Researcher: How does a nanobody grip a site where acidic side chains, small hydroxyls and greasy patches lie close together? The target is a cytochrome b5-like protein from Protostomia, possibly just one domain.

Target sequence: MPLNEVKVPMKEYSREEVKKHCNQQDCWIIIDRQVYDVTQYLAEHPGGVDVILEYGGRDATAAFLQKGHSADAEEILSSYLIGSLRT

Starting nanobody: EVQLVESGGGLVQPGGSLRLSCAASGFTLSLYNMAWFRQAPGKEREGVSGIQTVRGNTYYADSVKGRFTISSDNAKNTVYLQMNSLRPEDTAVYYCARVKYDPLHGKFVNTGGYWGKGTLVTVSS

A model of the two together, with the target as the first chain:
């Protein structure tokens, strides 16, 4: 096991906390128990992200899995990660 | 086509400093997480530092914390690694990579499989 890894500590959020972030200027979504602040993404990419905005403050896992997304889209989404859901 | 070109390596004495550069092309660097990795002879490639470019958050392996600083210049599509107080143990080929957060293991990983040639850093008297 490598001991010299870059650890990325993640904040934990409740679903109730995420729910408060549900509008164009403050938009969080949940995918696969990870929480993303996509506010800046929506502001810079108004086309093609309507599904993401629809799920502001909510769990978009089923929609994300059903639509299928490229590895490139998943890498971009990863840049907006802010934490994970509290167990 | 995605390209990452590392530069700035060289021979330096212990206690010295170097600044590595990673010039990106074929993608907009500010949309992705980026990281530096290194590989010493006979060892596995290991993570050194990462940056979440959208948020500006930075992360470091314990062995380099306080000595190395990762940064980006989005206008130049370039990531940097400032390495201070260098030690012989820092001798390695350094690679930058576009990375994704792996929540199962709590770290950045290069899931695309692309690695450049890297830049050699030798720390020796």
């Amino acid at each position: 096991m490598p001991l010299n890894e870059v650890k990325v500590p993640m904040k934990e959020y409740s679903r109730e906390e995420v729910k408060k972030h549900c509008n164009q200027q403050d938009c969080w979504i949940i995918i696969d128990r990870q929480v993303y602040d996509v506010t800046q993404y929506l502001a810079e990419h108004p086309g093609g992200v309507d599904v993401i905005l629809e799920y502001g403050g909510r769990d978009a896992t089923a929609a994300f899995l059903q639509k299928g997304h490229s590895a490139d889209a998943e890498e971009i989404l990863s840049s907006y990660l802010i934490g994970s859901l509290r167990t | 086509e995605v390209q990452l070109v590392e530069s700035g390596g060289g021979l330096v004495q212990p206690g010295g400093s170097l600044r590595l550069s990673c010039a990106a092309s074929g993608f907009t660097l500010s949309l992705y997480n980026m990281a530096w990795f290194r590989q010493a002879p006979g060892k596995e490639r290991e993570g050194v530092s990462g940056i979440q470019t959208v948020r500006g958050n930075t992360y470091y392996a314990d062995s380099v914390k306080g000595r190395f600083t990762i940064s980006s210049d989005n206008a130049k599509n370039t990531v940097y690694l400032q390495m201070n107080s260098l030690r012989p143990e820092d001798t390695a080929v350094y690679y930058c990579a576009r990375v994704k957060y792996d929540p199962l293991h709590g770290k950045f990983v290069n899931t695309g499989g692309y690695w450049g040639k890297g830049t050699l850093v030798t720390v020796s008297s």

Modeller: It has to replace the water it strips from polar groups while fitting the nonpolar surface. All structures and binding effects here are computed and await experimental confirmation. Numbering runs sequentially along each chain, without an antibody scheme. Each design is compared with the parent, the best so far.

Researcher: In the binder's CDR1, Tyr32 hydrogen-bonds to target Asp72 and lies against Glu75 and Ile76, while Asn33 bonds to target Ser78 and touches Ser79. Is Tyr32Phe with Asn33Asp predicted to be neutral?

Modeller: No, it's strongly detrimental, and no reliable pose emerges. Losing a hydroxyl and adding negative charge near an acidic helix could each hurt.

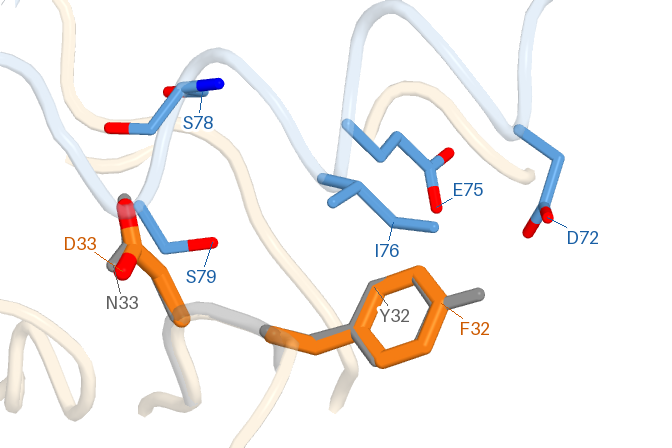
Tyr32Phe and Asn33Asp laid onto the parent's pose near target Asp72 and Ser78, with old side chains gray, new ones orange and target residues blue. In every panel, a dashed line is a polar contact in that particular model; the text goes by what most predictions agree on, which may be fewer bonds.

Researcher: Next, Tyr32Arg comes with Gly50Asn in CDR2, where the glycine grazes target Val6. Does predicted binding go down?

Modeller: Yes, and the pose is uncertain. Arginine might seem suited to these acids, but the pairing hides its individual effect.

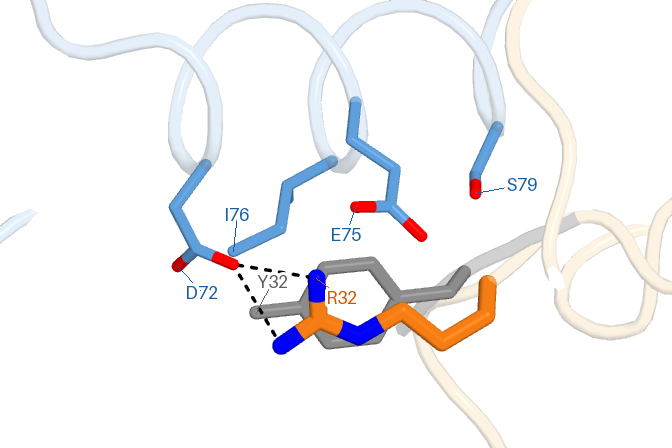
Tyr32Arg beside target Asp72, Glu75 and Ile76.

Researcher: Binder Tyr59, in CDR2, rests on target Val8 and Pro9. Does Tyr59Met weaken or strengthen modelled binding?

Modeller: It weakens it, leaving no dependable pose. A flexible chain may cover this nonpolar patch less well than a flat ring.

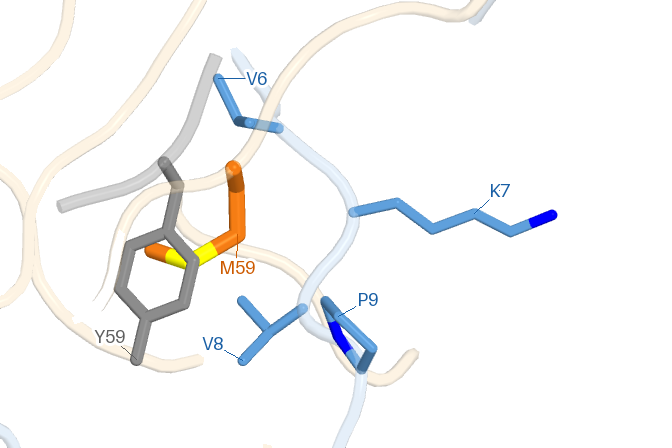
Tyr59Met beside target Val8 and Pro9.

Researcher: Phe108, in the binder's CDR3, also touches target Val8. With Tyr59Leu and Phe108Tyr, should it hold on as well?

Modeller: No, it's predicted to hold far less well, without a trustworthy pose. Both replacements may disturb packing around Val8.

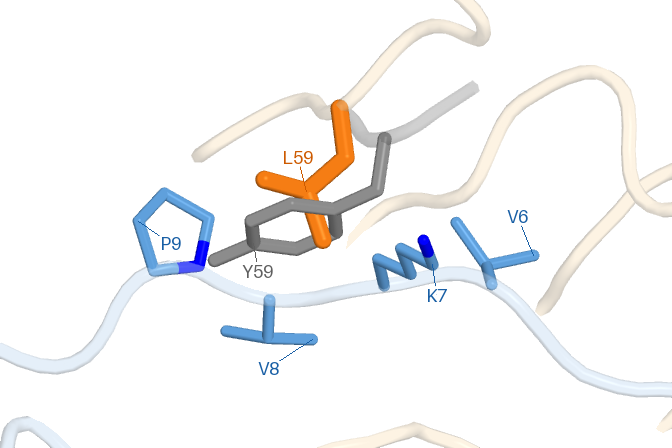
Tyr59Leu beside target Val8 and Pro9.

Researcher: Binder Val54, in CDR2, contacts target Ser79 and Tyr80. Say whether Val54Pro raises predicted binding.

Modeller: It does, and this becomes the parent. Proline keeps both contacts, and binder Leu31 gains target Ile76, though CDR3 loses some packing. The ring may hold the loop in a suitable shape.

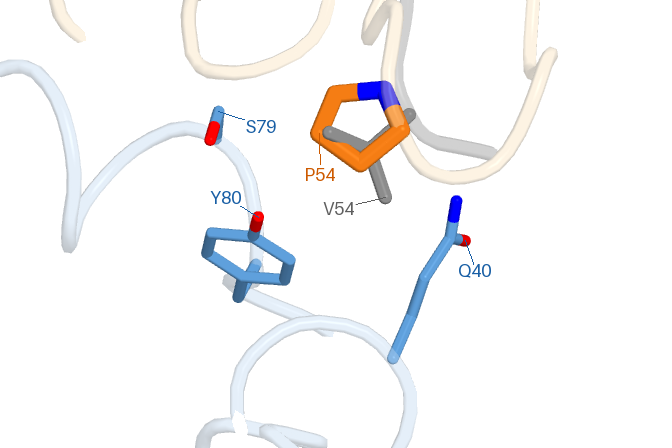
Val54Pro beside target Ser79 and Tyr80.

Researcher: Binder Thr111, in CDR3, hydrogen-bonds to target Glu75 in the starting model. Is Thr111Ile neutral when Tyr59Asp replaces the ring on target Val8 and Pro9?

Modeller: No, the prediction is much worse. Asp59 still touches both, plus target Lys7, but Ile111 has no steady partner, and binder Gly106 and Ser63 lose hydrogen bonds. A carboxylate against nonpolar surface is one plausible cost.

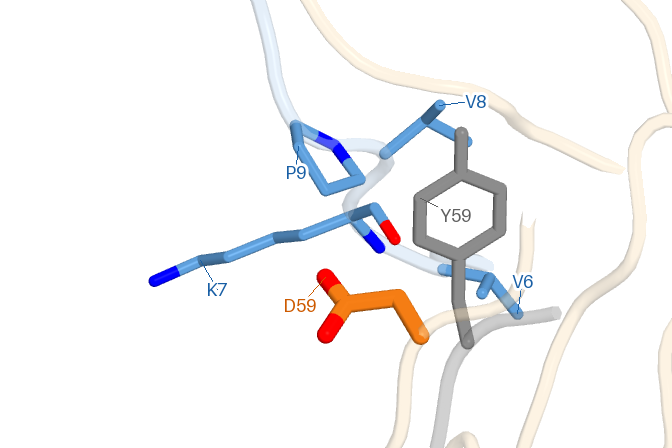
Tyr59Asp near target Lys7, Val8 and Pro9.

Researcher: In CDR3, Tyr101 touches target Val8, Met10 and Leu81, and its backbone bonds to Ser78. Binder Gly106 pairs backbones with target Val8. After Tyr101Val and Gly106Gln, does modelled binding fall?

Modeller: No, it rises greatly, and both are carried forward. The backbone bonds survive, Val101 keeps Val8 and Leu81, and Gln106 now covers Met10. Binder Gln52 gains a bond to target Ser78's backbone. Redistributing bulk may seat the loop better, but neither replacement can take sole credit.

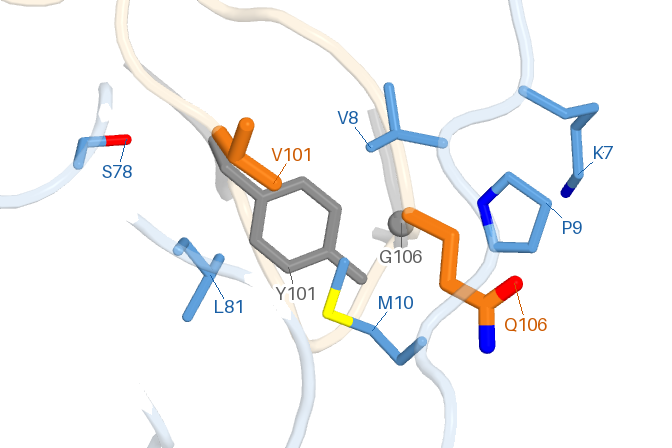
Tyr101Val and Gly106Gln around target Val8, Met10, Ser78 and Leu81.

Researcher: Does Val101Ile, at that same spot against target Val8 and Leu81, weaken or strengthen the predicted interaction?

Modeller: Neither; it's about steady, and valine stays. Isoleucine makes the same contacts, suggesting room for another carbon. Gln52's new bond disappears without evident cost.

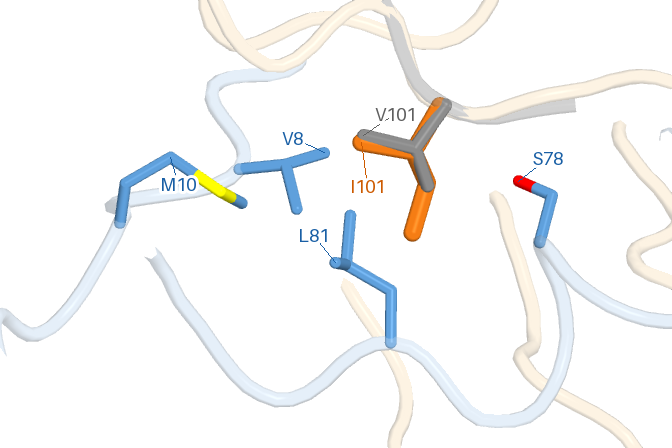
Val101Ile between target Val8 and Leu81.

Researcher: Binder Asn33 bonds to target Ser78 and leans on Ser79. Does Asn33Ser hold on equally in the model?

Modeller: Yes, about as well, so the parent stands. Serine only brushes those residues, so asparagine's hydrogen bonds appear dispensable, perhaps because water can substitute.

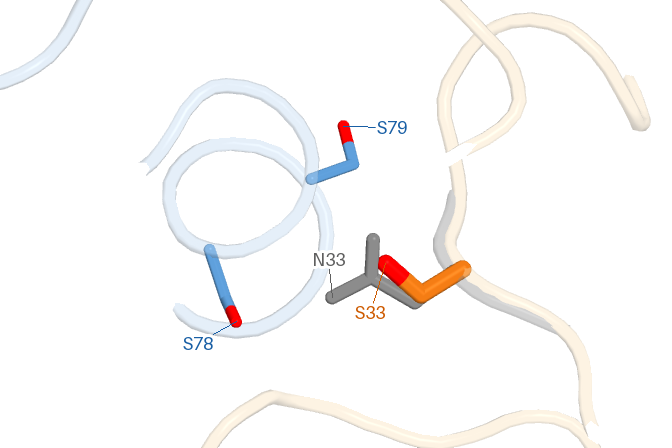
Asn33Ser beside target Ser78 and Ser79.

Researcher: Binder Pro54 sits on target Ser79 and Tyr80. Say whether Pro54Leu raises computed binding.

Modeller: It doesn't; it lowers it. Leucine keeps Tyr80 but trades Ser79 for Gln40, and binder Leu31 loses target Ile76. Without proline's constraint, the loop may sit differently.

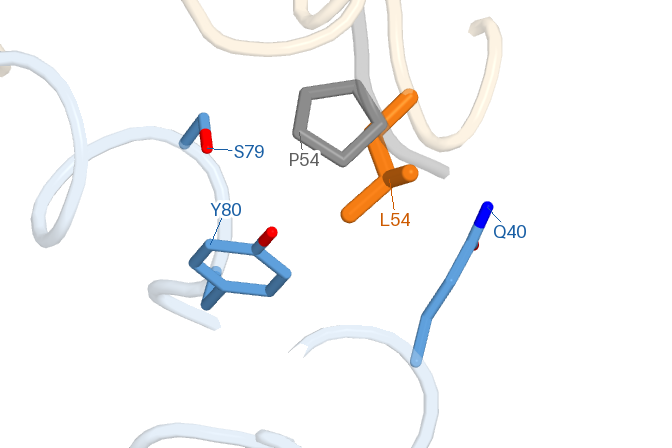
Pro54Leu near target Gln40, Ser79 and Tyr80.

Researcher: Binder Tyr32 still spans target Asp72, Glu75 and Ile76. Is Tyr32Val neutral?

Modeller: No, it's predicted to be detrimental. Valine touches Glu75 and Ile76 but loses Asp72, presumably lacking both the reach and the hydroxyl.

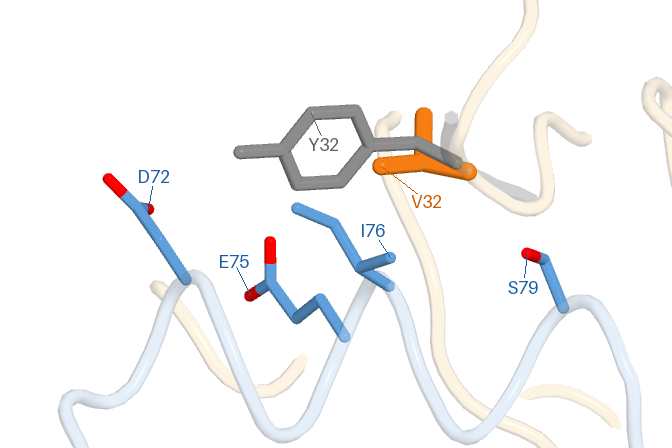
Tyr32Val facing target Asp72, Glu75 and Ile76.

Researcher: Asn33Pro replaces the binder's amide beside target Ser78 and Ser79. Does expected binding drop?

Modeller: Yes, sharply. Proline touches both serines without hydrogen-bonding. Since serine at this position is tolerated without those bonds, backbone strain or the missing backbone NH is a likelier cause.

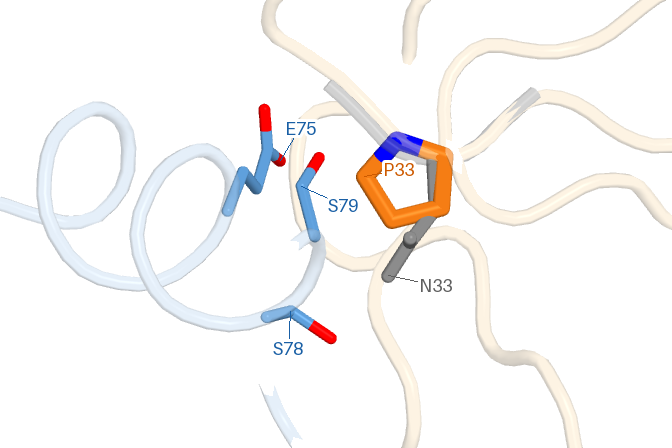
Asn33Pro beside target Ser78 and Ser79.

Researcher: Pro54Asn and Tyr59Met alter the binder's contacts with target Ser79 and Tyr80, and with Val8 and Pro9. Is modelled binding weaker or stronger?

Modeller: Weaker. Asn54 hydrogen-bonds to Ser79 and keeps Tyr80, while Met59 loses Pro9. Tyr59Met is already unfavorable alone, so asparagine's share is unclear.

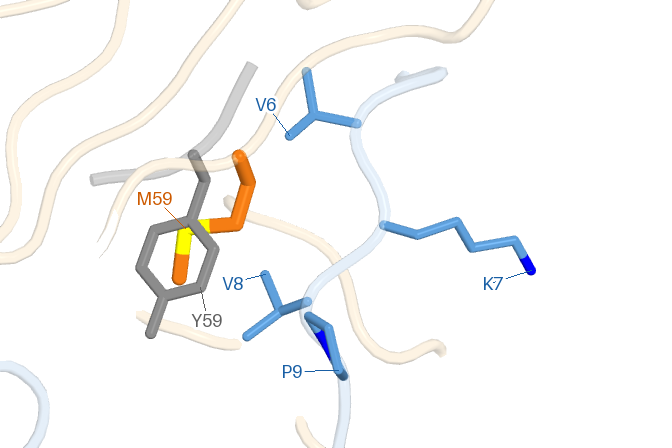
Tyr59Met near target Val8 and Pro9.

Researcher: With Pro54Ile at the contact with target Ser79 and Tyr80, does the binder hold on as well?

Modeller: No, less well in the prediction. Isoleucine retains both contacts, so these don't explain it. Binder Leu31 again loses target Ile76, consistent with proline helping to position neighboring loops.

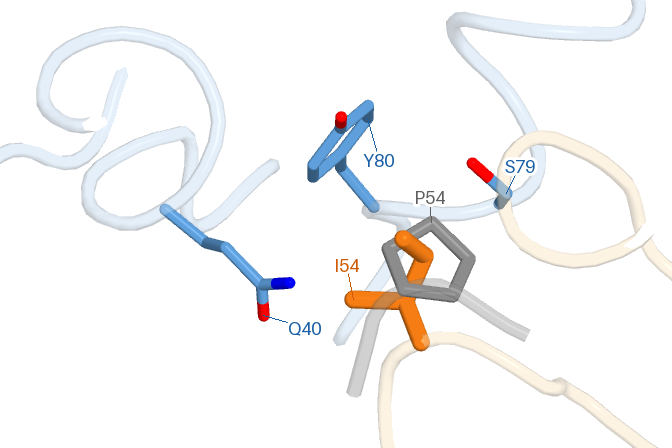
Pro54Ile beside target Ser79 and Tyr80.

Researcher: Binder Leu31, in CDR1, touches target Tyr41 and Ile76, with a backbone bond to Ser79. Say whether Leu31Gly raises predicted binding when Pro54Val restores valine beside target Tyr80.

Modeller: It doesn't; it lowers it. Gly31 keeps only the backbone bond, while Val54 touches target Gln40, Ser79 and Tyr80. Lost hydrophobic cover and lost rigidity could both contribute.

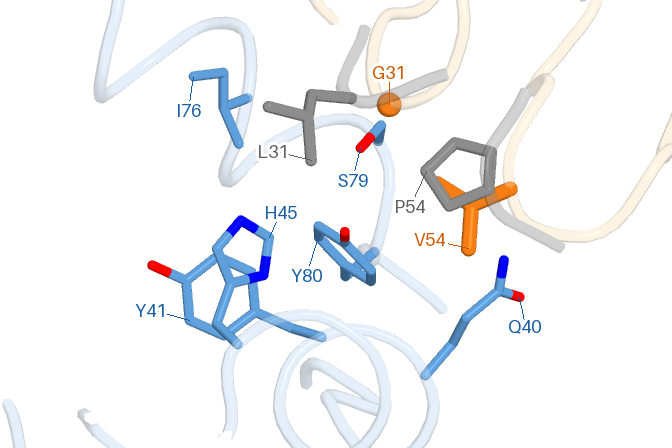
Leu31Gly and Pro54Val near target Tyr41, Ile76, Ser79 and Tyr80.

Researcher: Is Tyr32Asn neutral, putting an amide where the binder's phenol meets target Asp72, Glu75 and Ile76?

Modeller: No, modelled binding suffers. Asparagine scarcely reaches the helix, and binder Arg98 loses its salt bridge to target Glu75. Polarity without tyrosine's length and ring seems insufficient.

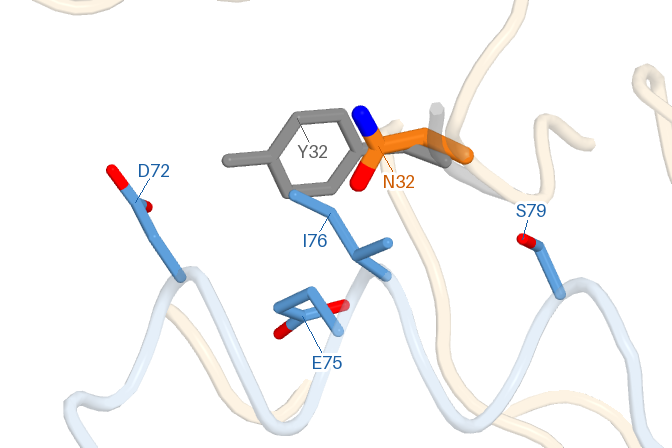
Tyr32Asn facing target Asp72, Glu75 and Ile76.

Researcher: Binder His105, in CDR3, has no persistent target contact. Does His105Leu reduce predicted binding?

Modeller: No, it stays about level, and histidine is kept. Leucine finds no lasting partner either, probably explaining the indifference.

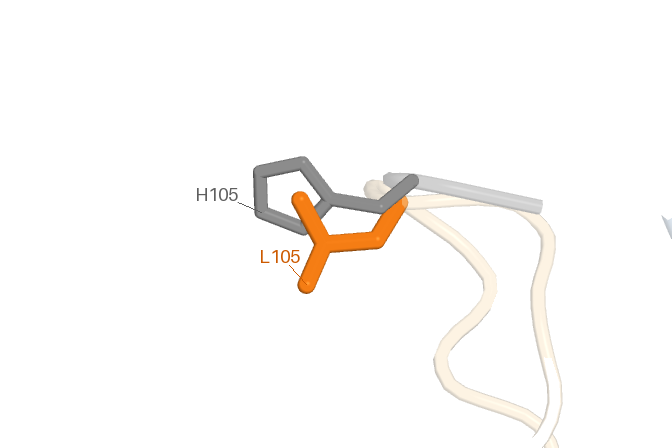
His105Leu, with no target residue close enough to draw.

Researcher: Which design comes out best overall?

Modeller: The one carrying Val54Pro, Tyr101Val and Gly106Gln. Its predicted binding is far better than the start's, with a confidently modelled interface.

Final sequence: EVQLVESGGGLVQPGGSLRLSCAASGFTLSLYNMAWFRQAPGKEREGVSGIQTPRGNTYYADSVKGRFTISSDNAKNTVYLQMNSLRPEDTAVYYCARVKVDPLHQKFVNTGGYWGKGTLVTVSS

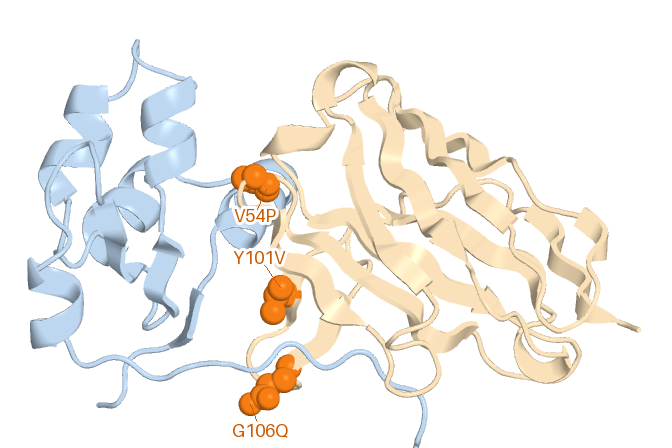
The final complex, target pale blue and binder pale orange, with side chains changed from the start as orange spheres.

Researcher: What does this target want from a binder?

Modeller: At the acidic helix, the predictions favor binder Tyr32, whose ring packs while its hydroxyl reaches target Asp72. Binder Arg98 and Lys100 supply salt bridges there, as Arg55 does to target Asp37, though none is varied. Against target Ser79 and Tyr80, they favor proline at binder position 54, with Leu31 covering target Tyr41 and Ile76 nearby.

Around target Val8, Pro9, Met10 and Leu81, they favor binder Tyr59 and a branched aliphatic side chain at 101 together with Gln106, alongside Phe108 and the backbone hydrogen bonds. Binder position 33 accepts asparagine or serine, and 105 histidine or leucine. The predictions argue against shrinking Tyr32, giving up Tyr59's ring, swapping Pro54 for an open hydrophobic chain, or putting proline at 33.